Client: What surface of the target does this nanobody cover?

Consultant: A patch of strands and loops on a bacterial CULT domain-containing protein, including a stretch near the end of the chain. Every structure and binding effect here is computed, not measured.

Client: The target is MLFVQPGLLPEETQKTEDKQQEKPSPTRYVCANCHTPVSDASCLLVIQGDSPNHYFANPDGLLFEILTFSWCQNLRDGSPSVWKDTWFAGYAWTVQYCSGCQIHMGWRYDGSTEPTRFYGIVRERLIEIEEKPD

The starting nanobody is QVQLQESGGGLVQPGGSLRLSCAASGRTISTDAVSWFRQAPGKEREFVAVALGGSGRTFYADSVQGRFTVSRDDAKNTVYLQMNSLKPEDTAVYYCAIIVLESDGKYYRYWGQGTQVTVSA

Here is the predicted structure of the unmutated complex.
Amino acid sequence: MLFVQPGLLPEETQKTEDKQQEKPSPTRYVCANCHTPVSDASCLLVIQGDSPNHYFANPDGLLFEILTFSWCQNLRDGSPSVWKDTWFAGYAWTVQYCSGCQIHMGWRYDGSTEPTRFYGIVRERLIEIEEKPD
Amino acid sequence: QVQLQESGGGLVQPGGSLRLSCAASGRTISTDAVSWFRQAPGKEREFVAVALGGSGRTFYADSVQGRFTVSRDDAKNTVYLQMNSLKPEDTAVYYCAIIVLESDGKYYRYWGQGTQVTVSA
């Protein structure tokens, strides 16, 4: 289950947030289990849809909420790169585990068109850390 | 609210050992995951190790695996980082941290003040 993507590309259901040239105060995304840093809000990526949020269903009908990022850290490969049944047309997927605690985090996607690499992380595997004002 | 205070840092020669402590007040941390981070001059703060609450399971960054051990003493509300076989590359300010779910439904990280570790010949 964790290593298998659905046989068909699911529908996209989320809307793109706008973005400007302002300097962000990025929200930190960490592993939900061990709190190892993974990414931040400035790395959220809109790809093959209207927002960084994606919802995919596997053949068993389970819904996965995925956030897509241009960059992640502290992840470790857990599979070869595979083209079969990719959720993102034109990209091969590689399973990603948290390097801190080794839970399944999502997938790294590699392709030949820009962006040549991005990450799809299961939303439930992340905690979003708020920065306190001042 | 919660306050974290690190201690035990200092100057040590390569190959030496130090034991850091992270003492918590204002909150019982026995069920919290308590993490150690470090920051070398001019570098980003990086993850070192974590002790999960309850289960006591621990995890380590690759750079310290096998040399550092994190442990907890819940009776003292304290987490320890035992650092062995120290290298000059381990020189940094070491911080402990926890993440707390606050009443507003959001997660906030709390940091200690840091303790300096210097590994020099």

Consultant: Numbering runs sequentially along each chain, not by an antibody scheme. Swaps are always in the binder, and each variant is compared with the working design, the best so far.

Client: Take A to N at position 33 and V to Y at 50. A33 grazes target H35; V50 rests on target C34. Is binding unchanged?

Consultant: No, predicted binding drops, with no reliable pose. The larger side chains may crowd that target loop.

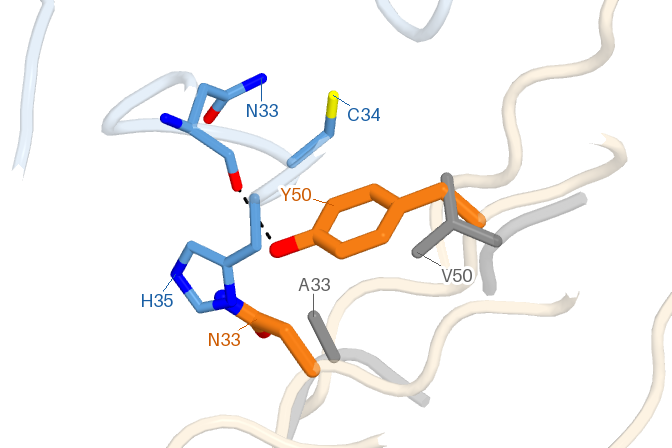
V to Y at 50 and A to N at 33 by target N33, C34 and H35, with old side chains gray, new ones orange and target residues blue. Each close-up shows one of several predicted models, with close polar atoms joined by dashes; the text follows the consensus of the predictions, so the two can differ.

Client: Next, F to W at 59 and Y to H at 107. F59 touches target G100 and C101; Y107 touches target I127 and hydrogen-bonds to target E130, backbone to backbone. Enhancing, neutral or detrimental?

Consultant: Detrimental, by prediction. Docking becomes uncertain, so contacts cannot explain why.

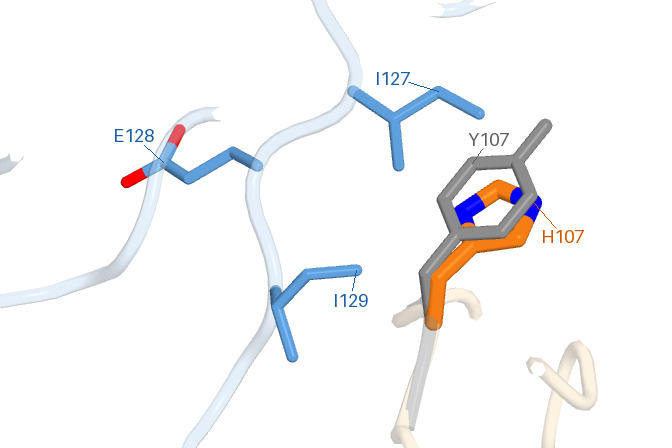
Y to H at 107 by target I127 to I129, overlaid on the earlier pose.

Client: Try V to F at 50, F to Y at 59 and Y to W at 108. Y108 lies against target E130 and K132. A stronger binder?

Consultant: No, predicted weaker, without a dependable pose. Again, a ring may be too bulky at 50.

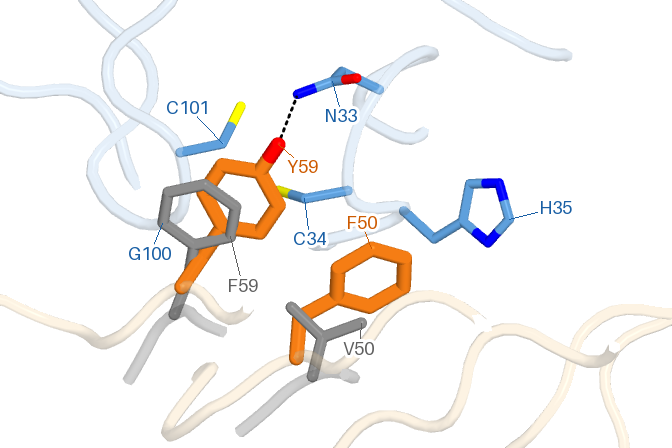
F to Y at 59 and V to F at 50 by target C34, G100 and C101.

Client: Evaluate L to K at 52, Y to R at 107 and R to L at 109. L52 brushes target N33 and C34; R109 sits near target R28.

Consultant: Predicted affinity rises sharply, making this the working design. K52 hydrogen-bonds to target N33, including its backbone. R107 keeps the backbone bond, while L109 grazes target R28, H35 and I129. Binder S35 gains a hydrogen bond to target H35, and binder F37 shifts from target P37 to H35 and T36. New bonds and relief from like-charge repulsion probably help, though no swap is isolated.

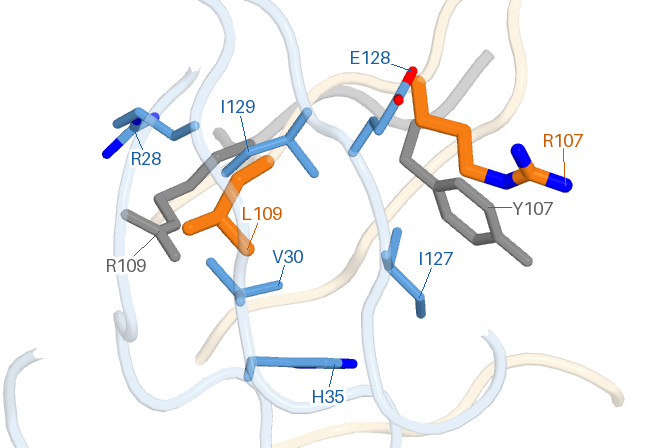
R to L at 109 and Y to R at 107 by target R28, I127 and I129.

Client: Now S to T at 35, Y to A at 108 and L to M at 109. S35 bonds to target H35; Y108 spans target E130 to K132. Does binding strengthen or weaken?

Consultant: It is predicted to weaken greatly, with no trustworthy pose. Alanine probably cannot replace the ring's broad contact.

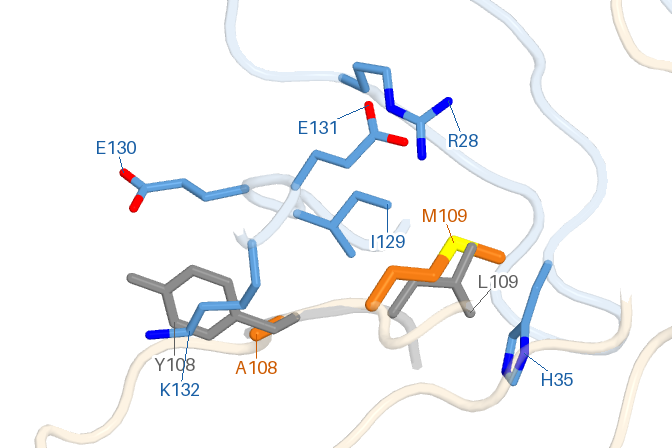
Y to A at 108 and L to M at 109 by target I129 to K132.

Client: What about K to Q at 52, F to L at 59 and L to A at 109? K52 and F59 both meet target N33. Is binding unchanged?

Consultant: No, modelled binding falls steeply and the placement is unclear. All three side chains shorten or shrink, perhaps sacrificing contact.

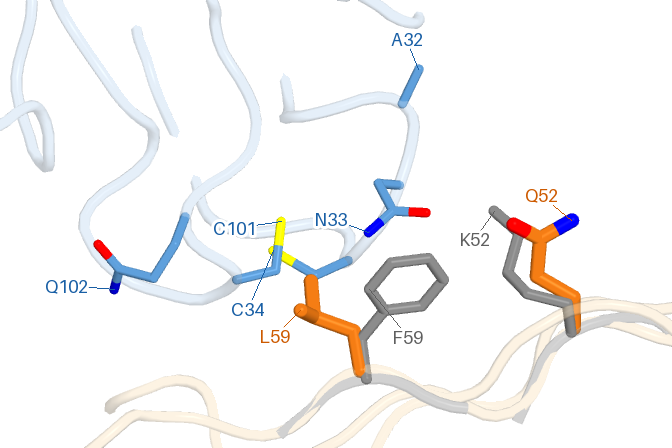
F to L at 59 and K to Q at 52 by target N33 and C101, overlaid on the earlier pose.

Client: Classify I to G at 99, Y to W at 108 and Y to G at 110. I99 nestles against target H35, I127 and I129; Y110 touches target K132.

Consultant: Strongly detrimental, as computed, with no settled pose. Glycines likely remove packing and loosen CDR3.

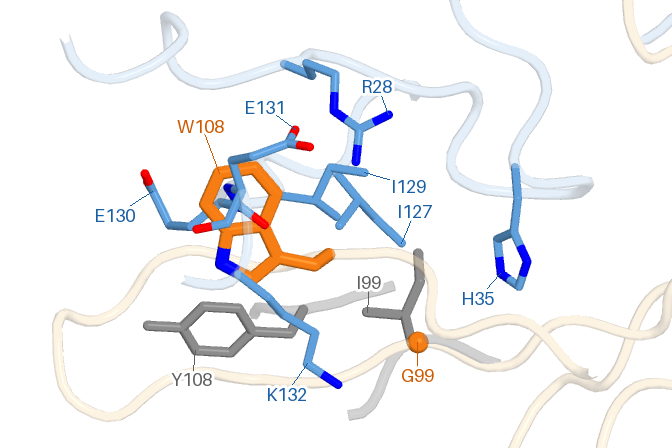
Y to W at 108 and I to G at 99 by target H35, I129 and K132, overlaid on the earlier pose.

Client: Consider I to P at 99, R to Y at 107 and Y to L at 108, which all face the target's I127 to K132 stretch. A stronger binder?

Consultant: No, predicted far weaker, and docking is unresolved. Proline may distort the backbone leading into CDR3.

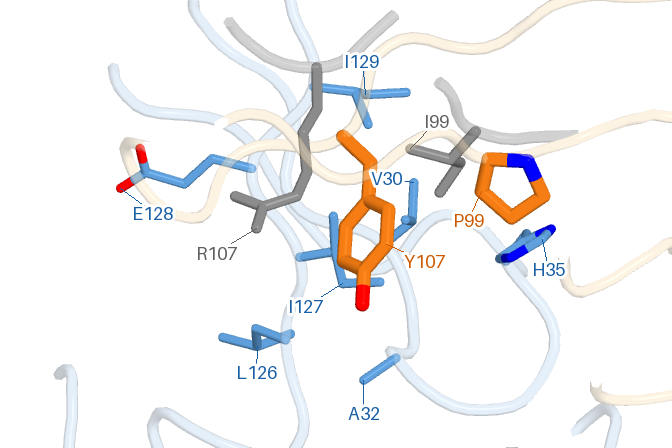
R to Y at 107 and I to P at 99 by target H35 and I127, overlaid on the earlier pose.

Client: Evaluate V to L at 50, F to Y at 59 and R to K at 107. The current residues meet target C34, N33 and E130, respectively.

Consultant: Expected affinity decreases. L50 adds contact with target N33, Y59 with C101 and K107 with I127, but binder K52 loses its bond to the target backbone. Extra packing may not repay that loss.

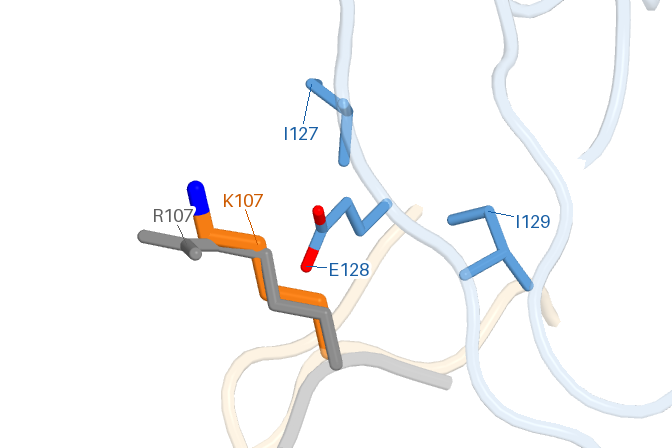
R to K at 107 by target I127 to I129.

Client: Take I to L at 99 and L to K at 109, where both residues touch target I129. Stronger or weaker?

Consultant: Much weaker in the prediction, and the pose changes. L99 keeps only target I127; K109 finds no steady partner. Leucine's shape may fit poorly, and lysine may be repelled by target R28.

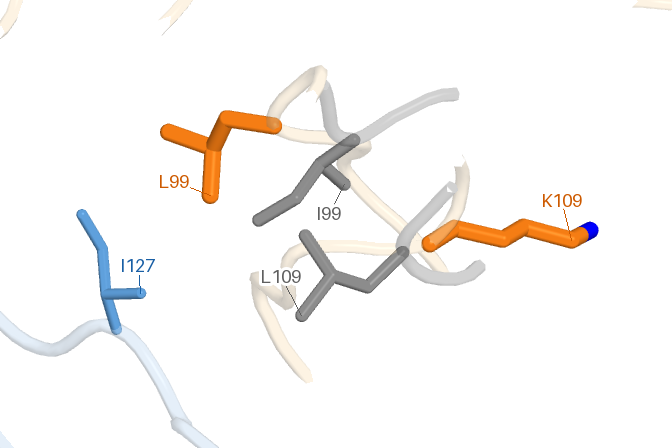
I to L at 99 and L to K at 109 by target I127, with the old binder overlaid on the new pose.

Client: Try S to P at 35, K to S at 106 and R to Y at 107. S35 meets target H35; the others meet target E130. Is binding unchanged?

Consultant: No, computed binding drops sharply, leaving no credible pose. Losing two positive charges near the target's glutamates might contribute.

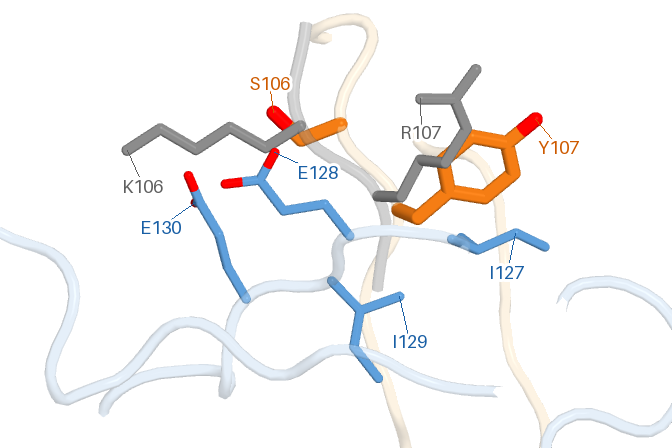
R to Y at 107 and K to S at 106 by target E128 and E130.

Client: Classify Y to N at 108 and Y to W at 110. Both tyrosines lean on target K132.

Consultant: Predicted to be very detrimental. N108 merely skims target E130 and P133, and W110 rests on P133. Neither holds target K132, suggesting the tyrosines support that stretch better.

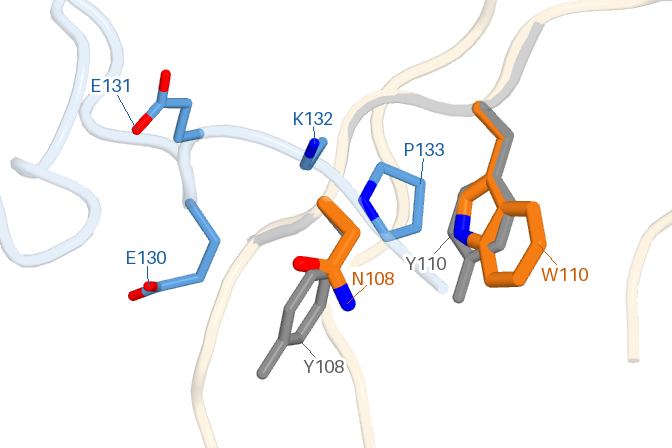
Y to N at 108 and Y to W at 110 by target E130 to P133.

Client: Next, F to S at 59, Y to D at 108 and L to I at 109, which touch target N33, E130 to K132, and I129, respectively. A stronger binder?

Consultant: No, modelled as far weaker, with uncertain docking. Two rings disappear, and aspartate could repel the target's glutamates.

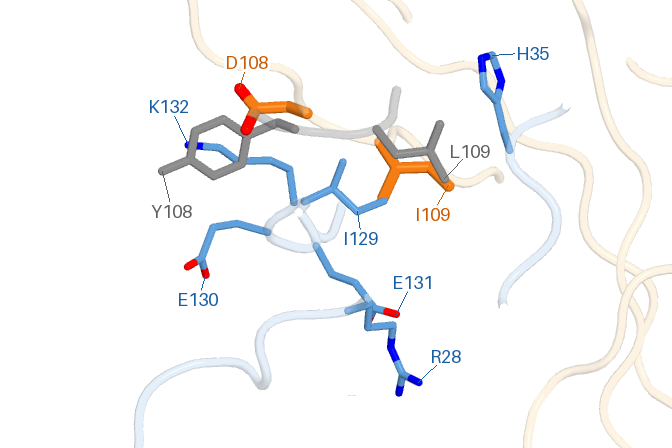
Y to D at 108 and L to I at 109 by target I129 to K132.

Client: Evaluate S to P at 35, F to Y at 59 and K to H at 106, currently against target H35, N33 and E130.

Consultant: No discernible change in predicted affinity, so the working design stays. P35 touches target H35 without a hydrogen bond, H106 keeps target E130, and Y59 adds target C101 and I103. Binder V50 loses its contact and K52 its backbone bond. Gains may offset losses.

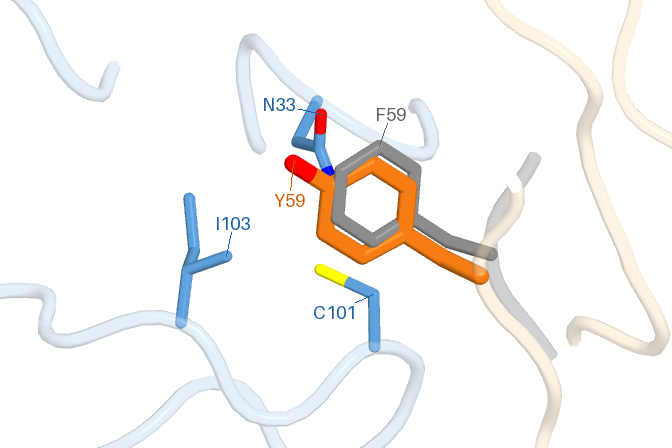
F to Y at 59 by target N33, C101 and I103.

Client: Now A to S at 33 and T to A at 58. A33 grazes target H35; T58 has no steady partner. Stronger or weaker?

Consultant: Predicted stronger, so both swaps enter the working design. S33 still only grazes target H35 and A58 has no steady partner, so contacts do not explain the gain.

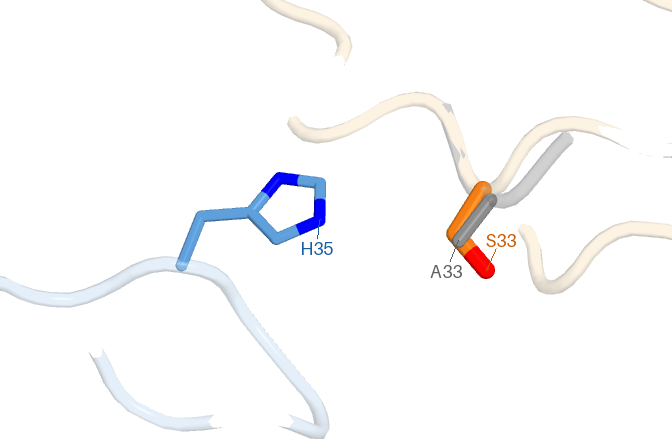
A to S at 33 by target H35.

Client: What about S to R at 35 and I to N at 99, both against target H35? Is binding unchanged?

Consultant: No, predicted binding falls heavily, with no convincing pose. Arginine may crowd the histidine, and polar asparagine probably suits the target's isoleucines poorly.

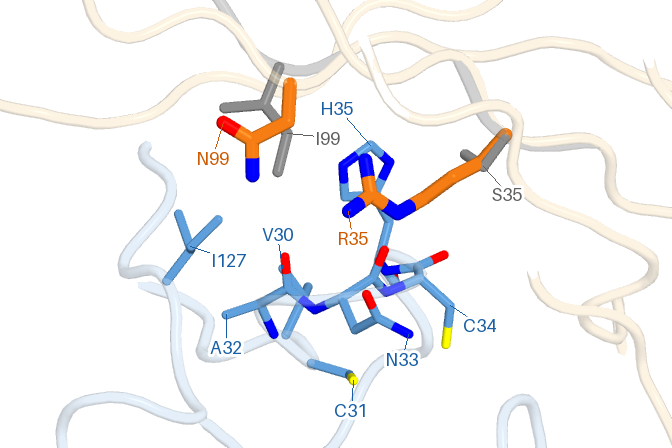
I to N at 99 and S to R at 35 by target H35 and I127, overlaid on the earlier pose.

Client: Classify I to H at 99 and L to V at 109. Both current residues pack against target I129.

Consultant: Severely detrimental, by prediction, and the placement is doubtful. A polar ring and a shorter side chain may disrupt this hydrophobic cluster.

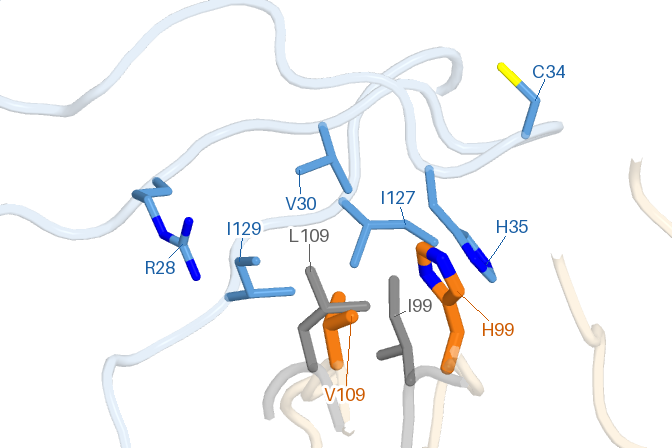
I to H at 99 and L to V at 109 by target H35, I127 and I129, overlaid on the earlier pose.

Client: Take A to T at 58, I to V at 99 and L to R at 109. A58 has no steady partner; the others share target I129. A stronger binder?

Consultant: No, predicted much weaker. R109 and binder K52 gain bonds to the target backbone at H35 and A32, but V99 loses target I127, and binder S35 and F37 lose target H35. Those losses, and perhaps repulsion from target R28, seem to dominate.

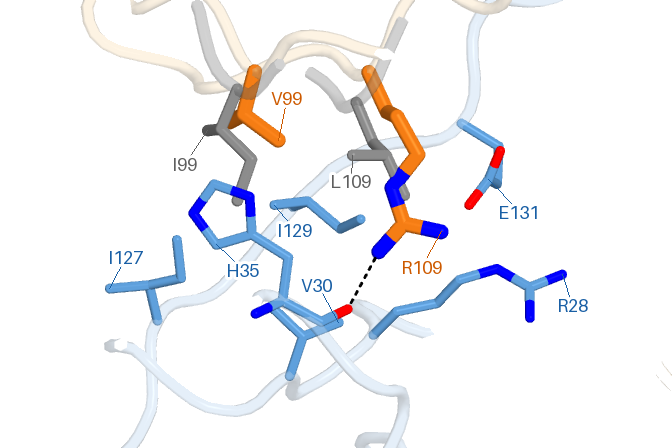
L to R at 109 and I to V at 99 by target R28, H35 and I129.

Client: Which design is best overall?

Consultant: The one carrying S33, K52, A58, R107 and L109, predicted to bind far better than the start: QVQLQESGGGLVQPGGSLRLSCAASGRTISTDSVSWFRQAPGKEREFVAVAKGGSGRAFYADSVQGRFTVSRDDAKNTVYLQMNSLKPEDTAVYYCAIIVLESDGKRYLYWGQGTQVTVSA

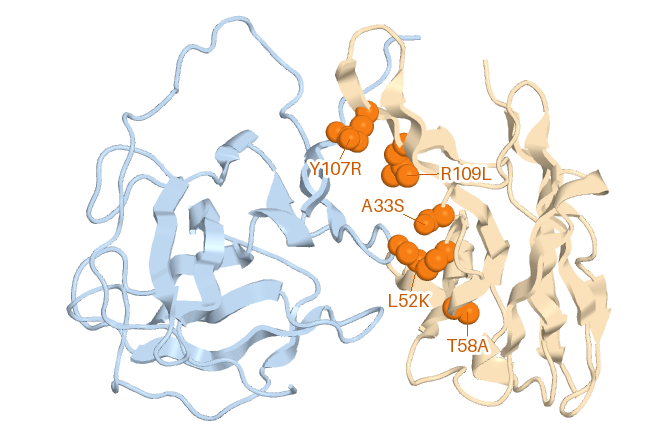
The final complex, target pale blue and binder pale orange, with changed side chains as orange spheres.

Client: So what does this target want?

Consultant: The predictions favor isoleucine at binder 99 against target H35, I127 and I129, with leucine at 109 alongside. They favor tyrosine at 108 over target E130 to K132, a backbone bond from 107 to target E130, and lysine at 52 bonding to target N33. Keep 35 small, 50 compact and 59 aromatic. The framework contributes too: F37 and F47 pack against the target's loops, and D62 forms a salt bridge with target R76.

Avoid positive charge at 109, rings at 50, and replacing I99 or Y108. Since the swaps came in groups, each preference remains an inference.